Side-chain swaps in a minibinder against NADH dehydrogenase 1 alpha subcomplex assembly factor 3

Target, from Alphaproteobacteria: MELRELNQGGNKLIDSYDKNSFIISGERIEGIAIIFYNFSKKIILDSENEIKKNHLDELISAKPEIDIIIIGHVQGLEFKLTTYIIQLLKSKNIKTEKMITSSACRTYNLLVSENRKVACILFPDEL

Starting binder, 87 residues: GEDEELVKLTPKQMEIAMRVYTEVRQEIDKNNPNLPVKFGPKSTSRLLNQLRFLSEVIARVKDPEKKAVIIKLYNRTAEKLRELQNQ

Backbone model:
Amino acid sequence: MELRELNQGGNKLIDSYDKNSFIISGERIEGIAIIFYNFSKKIILDSENEIKKNHLDELISAKPEIDIIIIGHVQGLEFKLTTYIIQLLKSKNIKTEKMITSSACRTYNLLVSENRKVACILFPDEL
Amino acid sequence: GEDEELVKLTPKQMEIAMRVYTEVRQEIDKNNPNLPVKFGPKSTSRLLNQLRFLSEVIARVKDPEKKAVIIKLYNRTAEKLRELQNQ
């Protein structure tokens, strides 16, 4: 059995989101979510709101390799990507695109339906 | 062209379609902050919503060449829905 057989039928998709949570293929994630292929997890940032390498370990090692990360954020909610993380992603040919969370969800779902190698990091409106 | 021309996108056309979709979608969504936001839990409802989201984008695209490419993505998505409904 190949992982490609888990395409749209096995790939996680975003069903809906509300103020502080997402429904991801029927499961509720409260807070910041990372989603790609059949993987999902919640992450918790420290007081400096920094995304760290260990938050991205599964994404970076994913097979097939991820081409693009869609980052959904809310205006006024700040998060931090260090130069180290930016350079690590570049070294693995992983692009990032930032947009507001509702657009990120719609774009991610559409890219998955087009069998693209995409991940997303989603910030809810409130933590 | 042929029937397949309505739904077939080259890799470059797909890249253009996704860039146009993303840019216009964000403009639309910034003006509509209401929650909860629903995208669809089932394949049929998700494809129907994707068609609606694409049509909202198409209505705002002025460049004829970009509009034609995003219409191809709409037609491709519509074909996926038709295939799902015929199973």

The site spans the target's helical stretch from S102 to E114, the neighbouring M99 and I100, and an edge running from L13 to K19. Binder helix 1 lies along the first two regions, the following loop pairs with the edge, and helices 2 and 3 reach target N109 to E114. All structures and binding effects here are inferred by computation, and none has been observed experimentally. Each candidate is made from, and compared with, the best design so far, called the reference. Swapped positions always belong to the binder.

1. T to D at position 22 in helix 1 and G to E at position 40 in the loop give a much lower predicted affinity. In the reference, T22 rests against target M99, and the G40 backbone hydrogen-bonds to that of target D15. The candidate has no reliable pose. Acids may be poorly suited beside a methionine and an aspartate, but the two effects cannot be separated.

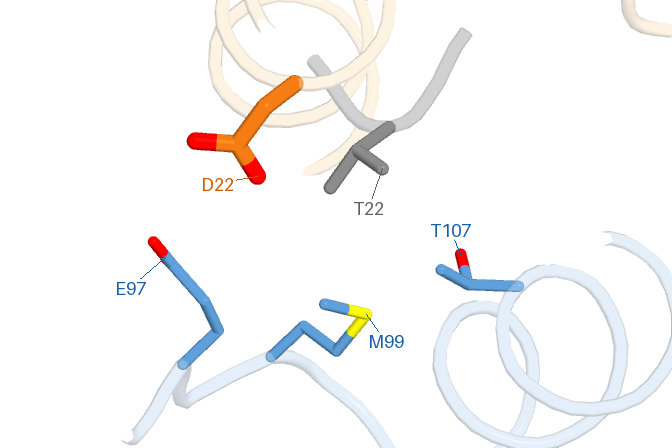
T to D at position 22 near target E97, M99 and T107, with the old side chain gray, the new one orange and target residues blue. Each close-up shows one of several predicted models, with close polar atoms joined by dashes; the discussion ignores those that don't recur across predictions.

2. With R to Y at position 76 and K to L at position 80, both in helix 3, predicted affinity is far lower. Both original residues form salt bridges with target E114, and K80 also hydrogen-bonds to the backbone of target S113. No convincing complex emerges, plausibly because neither replacement offers E114 a positive charge.

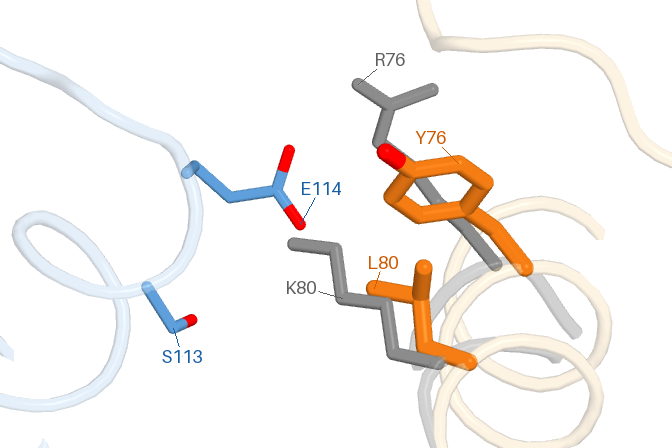
R to Y at position 76 and K to L at position 80, overlaid on the reference pose by target S113 and E114.

3. This candidate combines R to K at position 25, L to F at position 35, G to I at position 40 and L to K at position 54. Predicted affinity is much lower. R25 in helix 1 had lain against target S103 and R106, loop residue L35 against target Y17 to K19, and L54 in helix 2 just within reach of target L110. Crowding in the loop is a possible cause, though no dependable pose shows it.

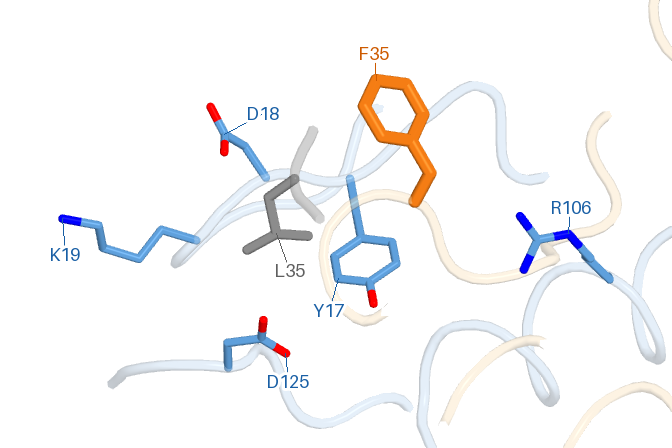
L to F at position 35, overlaid on the reference pose among target Y17, D18, K19 and D125.

4. Predicted affinity after Q to M at position 26 in helix 1 and K to R at position 38 in the loop is far lower. Methionine still touches target M99 but loses glutamine's hydrogen bonds to target I100 and S103, and binder D29 loses its bond to the S103 backbone. R38 only grazes target D15 and S16, where lysine had rested on S16. The missing amide is a likely contributor, since methionine cannot donate a hydrogen bond.

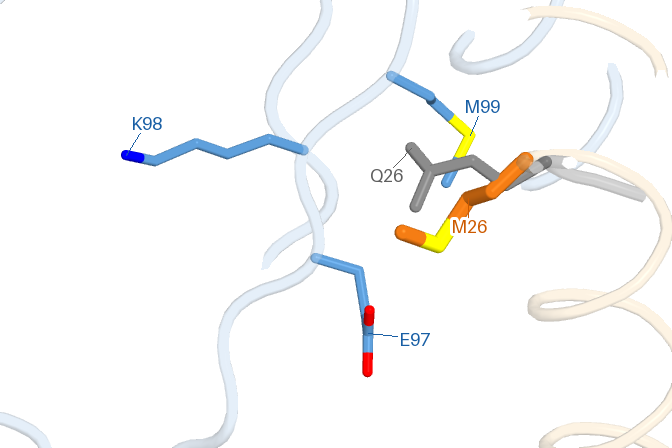
Q to M at position 26 near target E97, K98 and M99, with the old binder overlaid on the new pose.

5. The swaps are R to D at position 25, V to R at position 37, F to W at position 39 and L to V at position 73, and predicted affinity is lower. D25 turns a like-charge pairing with target R106 into a salt bridge, but R37 brings a new positive charge near that same arginine. W39 keeps its backbone bond to target D15 while losing contact with R106, and V73 in helix 3 no longer reaches target E114. The binder shifts, and its Q26 lets go of target M99 and the I100 backbone. The new salt bridge apparently cannot offset the rest.

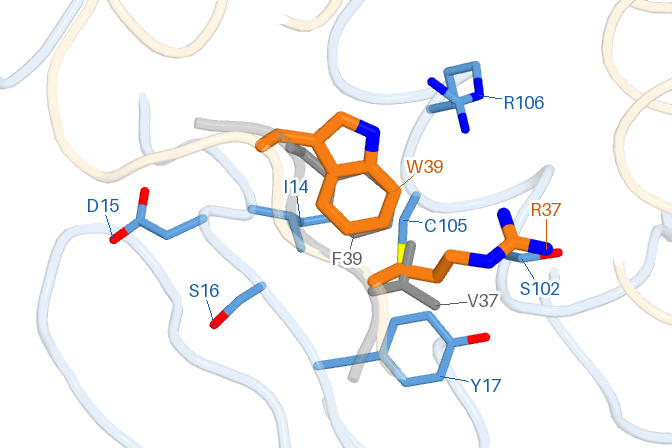
F to W at position 39 and V to R at position 37, with target I14 to Y17, S102, C105 and R106.

6. Y to S at position 21, R to L at position 25, Q to S at position 26 and L to V at position 35 leave predicted affinity much lower. S21 gives up tyrosine's contacts with target T107 and L110, S26 scarcely reaches target I100, and V35 leaves the target edge. L25 stays against target S103 and R106, but the binder moves and its D29 loses its hydrogen bonds to S103. The shorter side chains probably cannot span the interface.

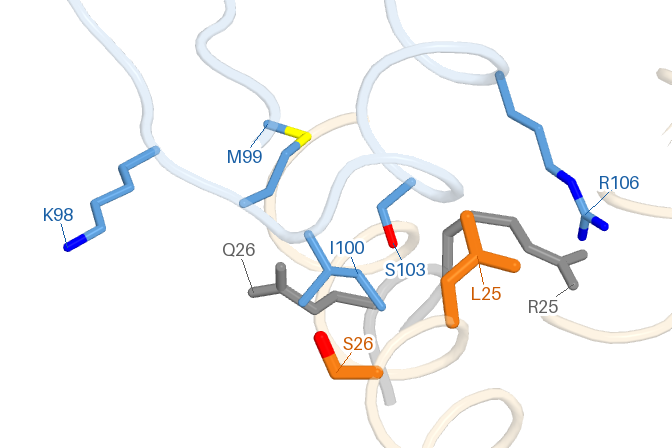
R to L at position 25 and Q to S at position 26, near target M99, I100, S103 and R106.

7. For T to H at position 22, D to Y at position 29, L to N at position 73 and K to E at position 80, predicted affinity is far lower. The binder cannot be placed with confidence. D29 in helix 1 had hydrogen-bonded to target S103 and paired with target R106, and tyrosine lacks the charge for that pairing. At helix 3, the swaps remove a leucine beside target E114 and turn its lysine partner into an acid, which could repel it.

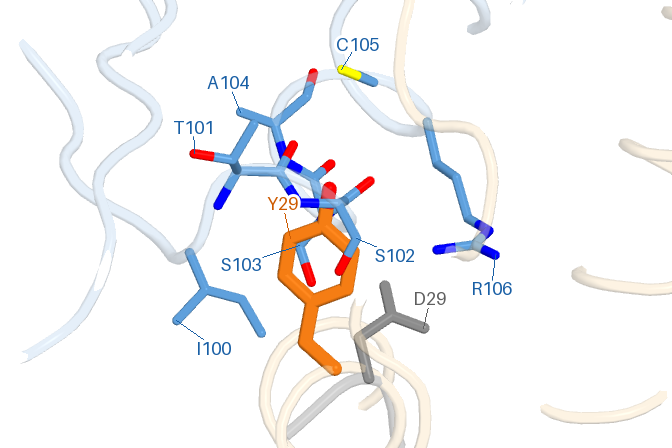
D to Y at position 29, overlaid on the reference pose beside target I100 to R106.

8. M to L at position 18, Y to W at position 21, R to L at position 46 and L to V at position 54 leave predicted affinity about the same. In helix 1, L18 keeps target L111 but not L110, while W21 retains tyrosine's contacts, reaches target R106 and hydrogen-bonds to target T107. In helix 2, L46 touches target N109 as well as L13, and V54 has no lasting contact. Binder T22 also loses target M99. Gains and losses may cancel, and the swaps are not kept.

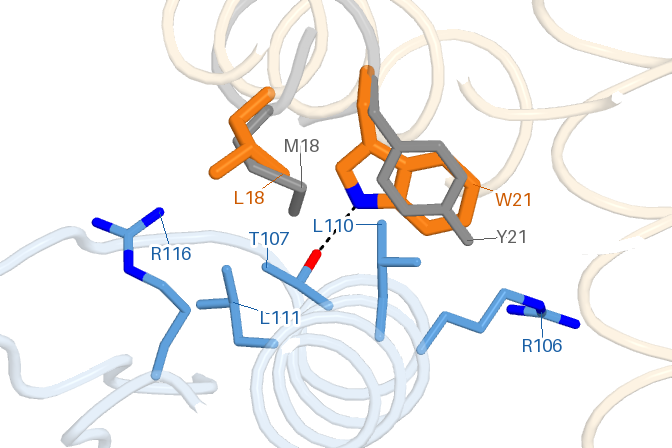
Y to W at position 21 and M to L at position 18, facing target R106, T107, L110 and L111.

9. Swapping M to R at position 18 and D to L at position 29 makes predicted affinity much lower. No trustworthy pose is found. The first swap puts a charge where methionine met target L110 and L111, and the second puts a hydrocarbon where aspartate met target S103 and R106. Either mismatch could be responsible.

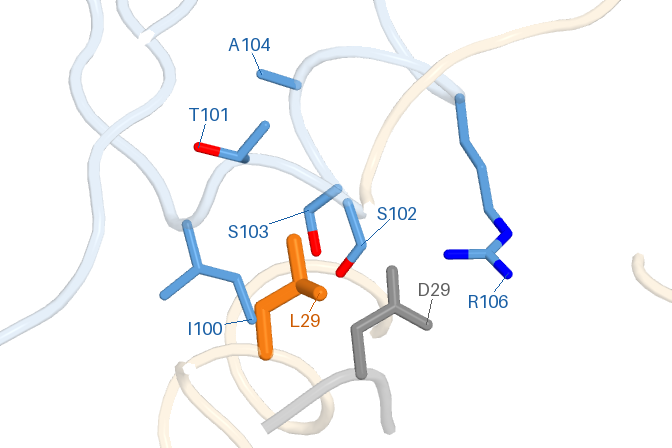
D to L at position 29, overlaid on the reference pose near target S102, S103 and R106.

10. This candidate carries R to Q at position 46, Q to F at position 50, L to I at position 73 and T to S at position 77. Its predicted affinity is far lower, with no settled pose. In helix 2, R46 had touched target L13, and Q50 had hydrogen-bonded to the backbone of target N109, which a phenyl ring cannot do. The helix 3 swaps, near target E114 and L110, look milder but cannot be cleared of blame.

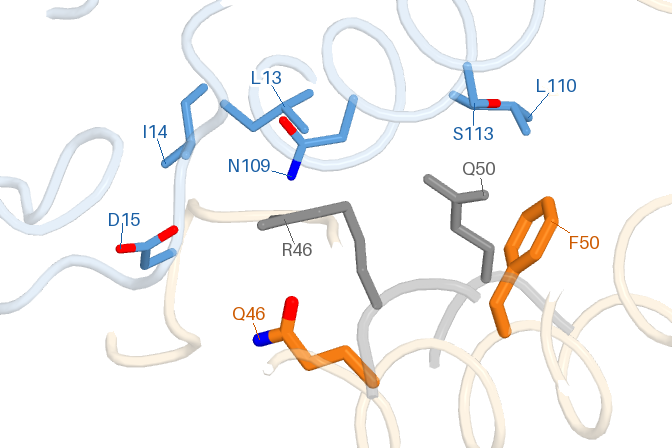
Q to F at position 50 and R to Q at position 46, overlaid on the reference pose near target L13, N109, L110 and S113.

11. With F to Y at position 39 and P to G at position 41, both in the loop, predicted affinity is higher. Y39 keeps the ring's contacts with target I14 to Y17, C105 and R106, and adds a hydrogen bond to the backbone of target S102. G41 only brushes target D15, where proline had rested. Binder R46 and Q50 gain hydrogen bonds to target S113, while binder V37 and R76 lose some close contact. The added hydroxyl is an appealing explanation, although a more flexible loop may also help. This candidate becomes the reference.

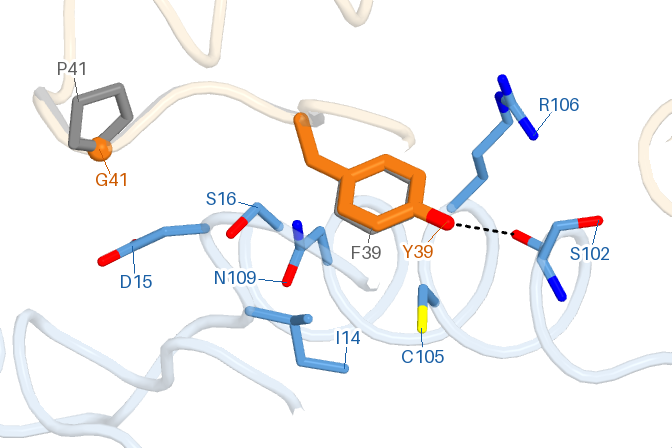
F to Y at position 39 and P to G at position 41, with target I14, D15, S16, S102, C105 and R106.

12. R to H at position 25, Q to H at position 26, Y to N at position 39 and L to I at position 84 give a much lower predicted affinity. N39 keeps only the backbone bond to target D15, losing everything the ring and hydroxyl provided. H26 touches target I100 without hydrogen-bonding to it, H25 stays beside target R106, and position 84 in helix 3 remains off the interface. Binder M18 also leaves target L110 and L111. Vacating the ring's site is probably costly.

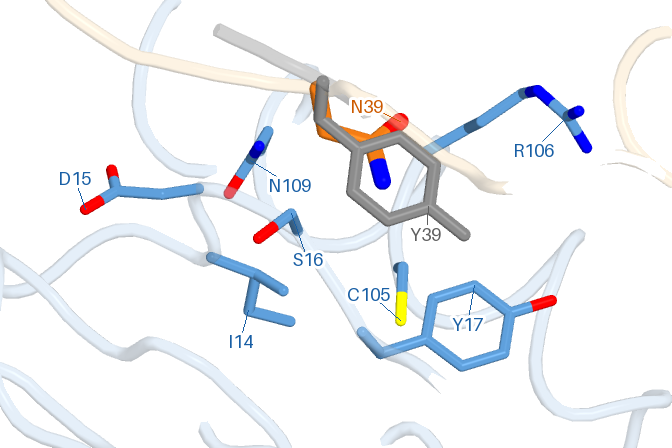
Y to N at position 39, among target I14 to Y17, C105 and R106.

13. Predicted affinity with L to F at position 35 and R to Y at position 76 is far lower. L35 had fitted against target Y17, K19 and D125, and R76 had paired with target E114. The modelled complex is now too uncertain to read. A bulky ring in the loop or the lost charge could explain this, and both swaps have appeared in earlier poor candidates.

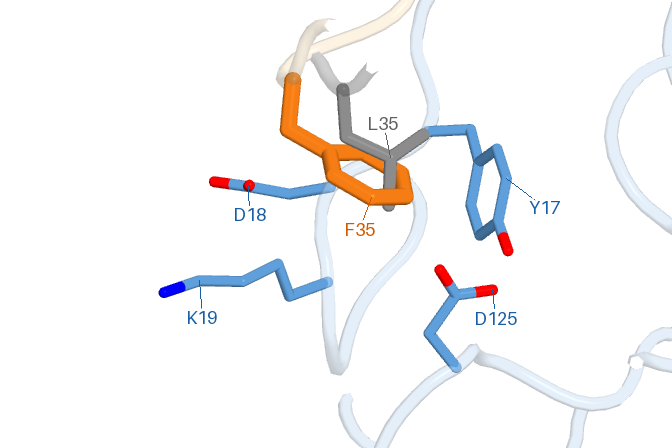
L to F at position 35, overlaid on the reference pose by target Y17, D18, K19 and D125.

14. After Q to T at position 26, G to N at position 40, G to H at position 41 and R to F at position 46, predicted affinity is much lower. F46 spreads over target L3, L6, L13, N109 and S113, and H41 meets target D15. However, F46 lacks arginine's hydrogen bond to S113, T26 loses the bond to target I100, and N40 loses the one to D15. Binder L35 and P36 also give up contacts along the target edge. The added hydrophobic contact seems a poor trade for these losses.

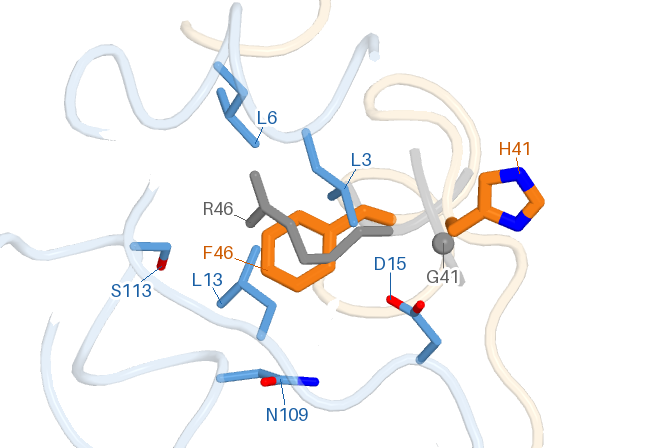
R to F at position 46 and G to H at position 41, with target L3, L6, L13, D15, N109 and S113.

15. M to K at position 14, M to L at position 18, V to I at position 37 and N to D at position 49 make predicted affinity higher. K14 in helix 1 drops methionine's contact with target E114, L18 keeps target L111 but not L110, and I37 preserves the backbone bond to target Y17. D49 in helix 2, like the asparagine, has no stable contact. Elsewhere, binder E15 gains a salt bridge with target R116 and binder L35 meets target D18, while binder G40 loses its bond to target D15. The salt bridge may help, but the contacts single out no swap. This candidate is the new reference.

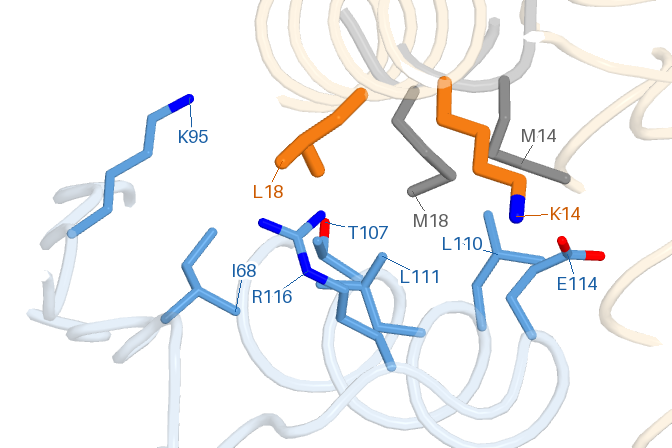
M to L at position 18 and M to K at position 14, near target L110, L111, E114 and R116.

16. Combining L to A at position 18, Q to L at position 26, D to R at position 29 and L to H at position 73 gives a far lower predicted affinity. There is no reliable pose. R29 would set a positive charge against target R106, and L26 cannot hydrogen-bond to target I100 through its side chain. The other swaps remove leucines that met target L111 and E114, so several causes are possible.

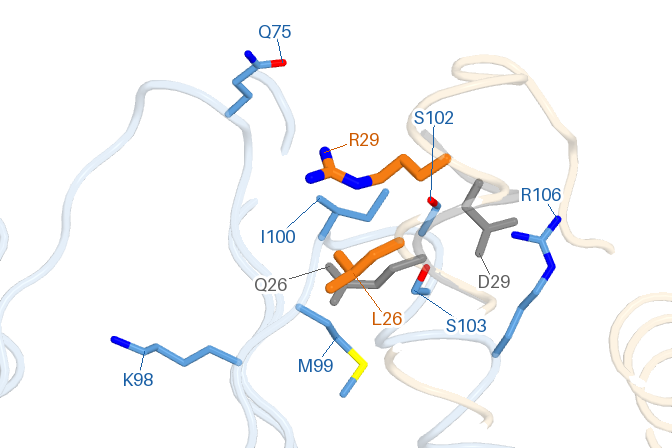
D to R at position 29 and Q to L at position 26, overlaid on the reference pose near target M99, I100, S103 and R106.

17. P to K at position 33 in the loop and E to L at position 56 in helix 2 leave predicted affinity much lower. Neither original residue has a lasting target contact, yet the candidate cannot be placed reliably. The contacts do not explain this, although the swaps might disturb the binder's own shape.

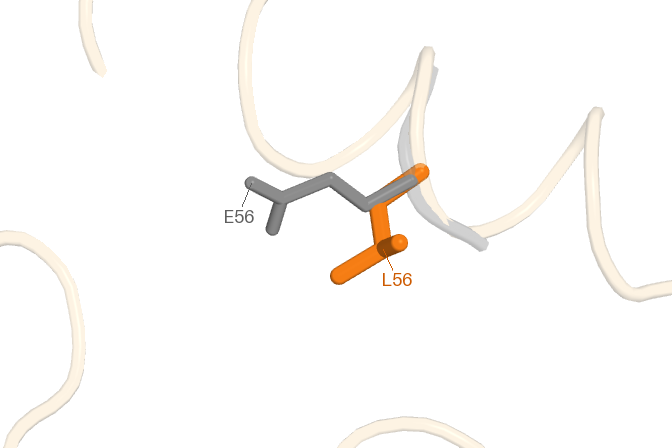
E to L at position 56, overlaid on the reference pose, with no target residue close enough to draw.

18. For Q to E at position 26, K to A at position 30, I to V at position 37 and S to P at position 43, predicted affinity is far lower. E26 and A30 in helix 1 both lose target I100, and E26 also leaves target M99. V37 keeps its backbone bond and leans on target Y17, while P43 in helix 2 loses a faint contact with target Q8. Target R106 switches its salt bridge from binder D29 to D49. Glutamate matches glutamine in size but lacks its hydrogen-bond donor, which may contribute.

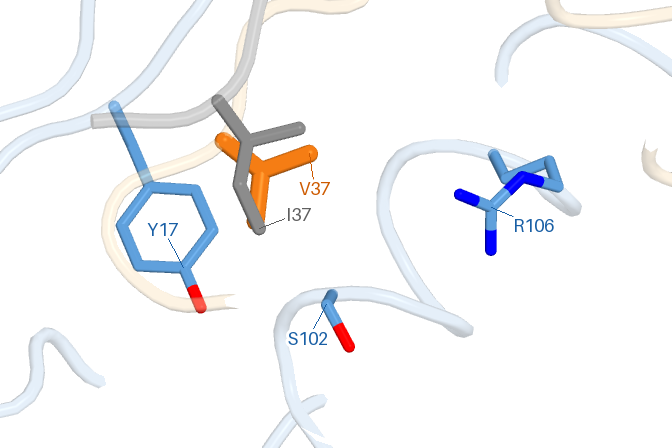
I to V at position 37, beside target Y17, S102 and R106.

19. With D to N at position 29 and N to M at position 32, predicted affinity is much lower. No credible pose remains. Asparagine has nearly the shape of aspartate but cannot form its salt bridge with target R106, which suggests that the charge matters. Loop residue N32 has no regular target contact, but its swap could still share the blame.

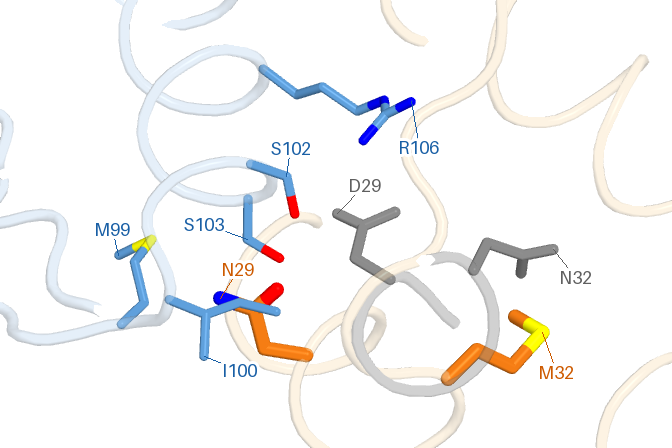
D to N at position 29 and N to M at position 32, overlaid on the reference pose near target S102, S103 and R106.

The best design is candidate 15, which also carries the swaps of candidate 11 and so differs from the start at K14, L18, I37, Y39, G41 and D49. Its predicted affinity is much higher than that of the starting binder, and its interface is modelled with confidence.

Final binder: GEDEELVKLTPKQKEIALRVYTEVRQEIDKNNPNLPIKYGGKSTSRLLDQLRFLSEVIARVKDPEKKAVIIKLYNRTAEKLRELQNQ

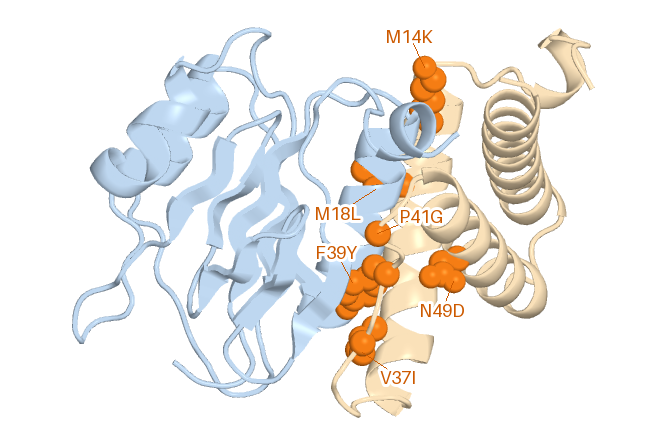
The whole final complex, with the target pale blue, the binder pale orange and side chains that differ from the start as orange spheres.

Every candidate changes several residues, so what the predictions favor is inferred from patterns across them. In helix 1, they favor an aspartate at position 29 for target S103 and R106, and a glutamine at 26 for target M99 and the I100 backbone. They also favor an aromatic at 21 and a hydrophobic residue at 18 against target T107, L110 and L111, with an acid at 15 for target K95 and R116.

In the loop, the preferred arrangement pairs the backbone at positions 37 and 39 with target Y17 and D15, with tyrosine at 39 filling the space beside target C105 and reaching the S102 backbone. Leucine at 35 and glycine at 40 are best retained. Helix 2 supplies the hydrogen-bonding R46 and Q50 to target N109 and S113, and helix 3 surrounds target E114 with L73 and the positive R76 and K80.

The predictions argue against removing or reversing the charges at positions 29, 76 and 80, replacing the amide at 26, shrinking the aromatics, or adding bulk at 35 and 40. Even positions with no target contact, such as 33 and 56, should not be assumed free to change.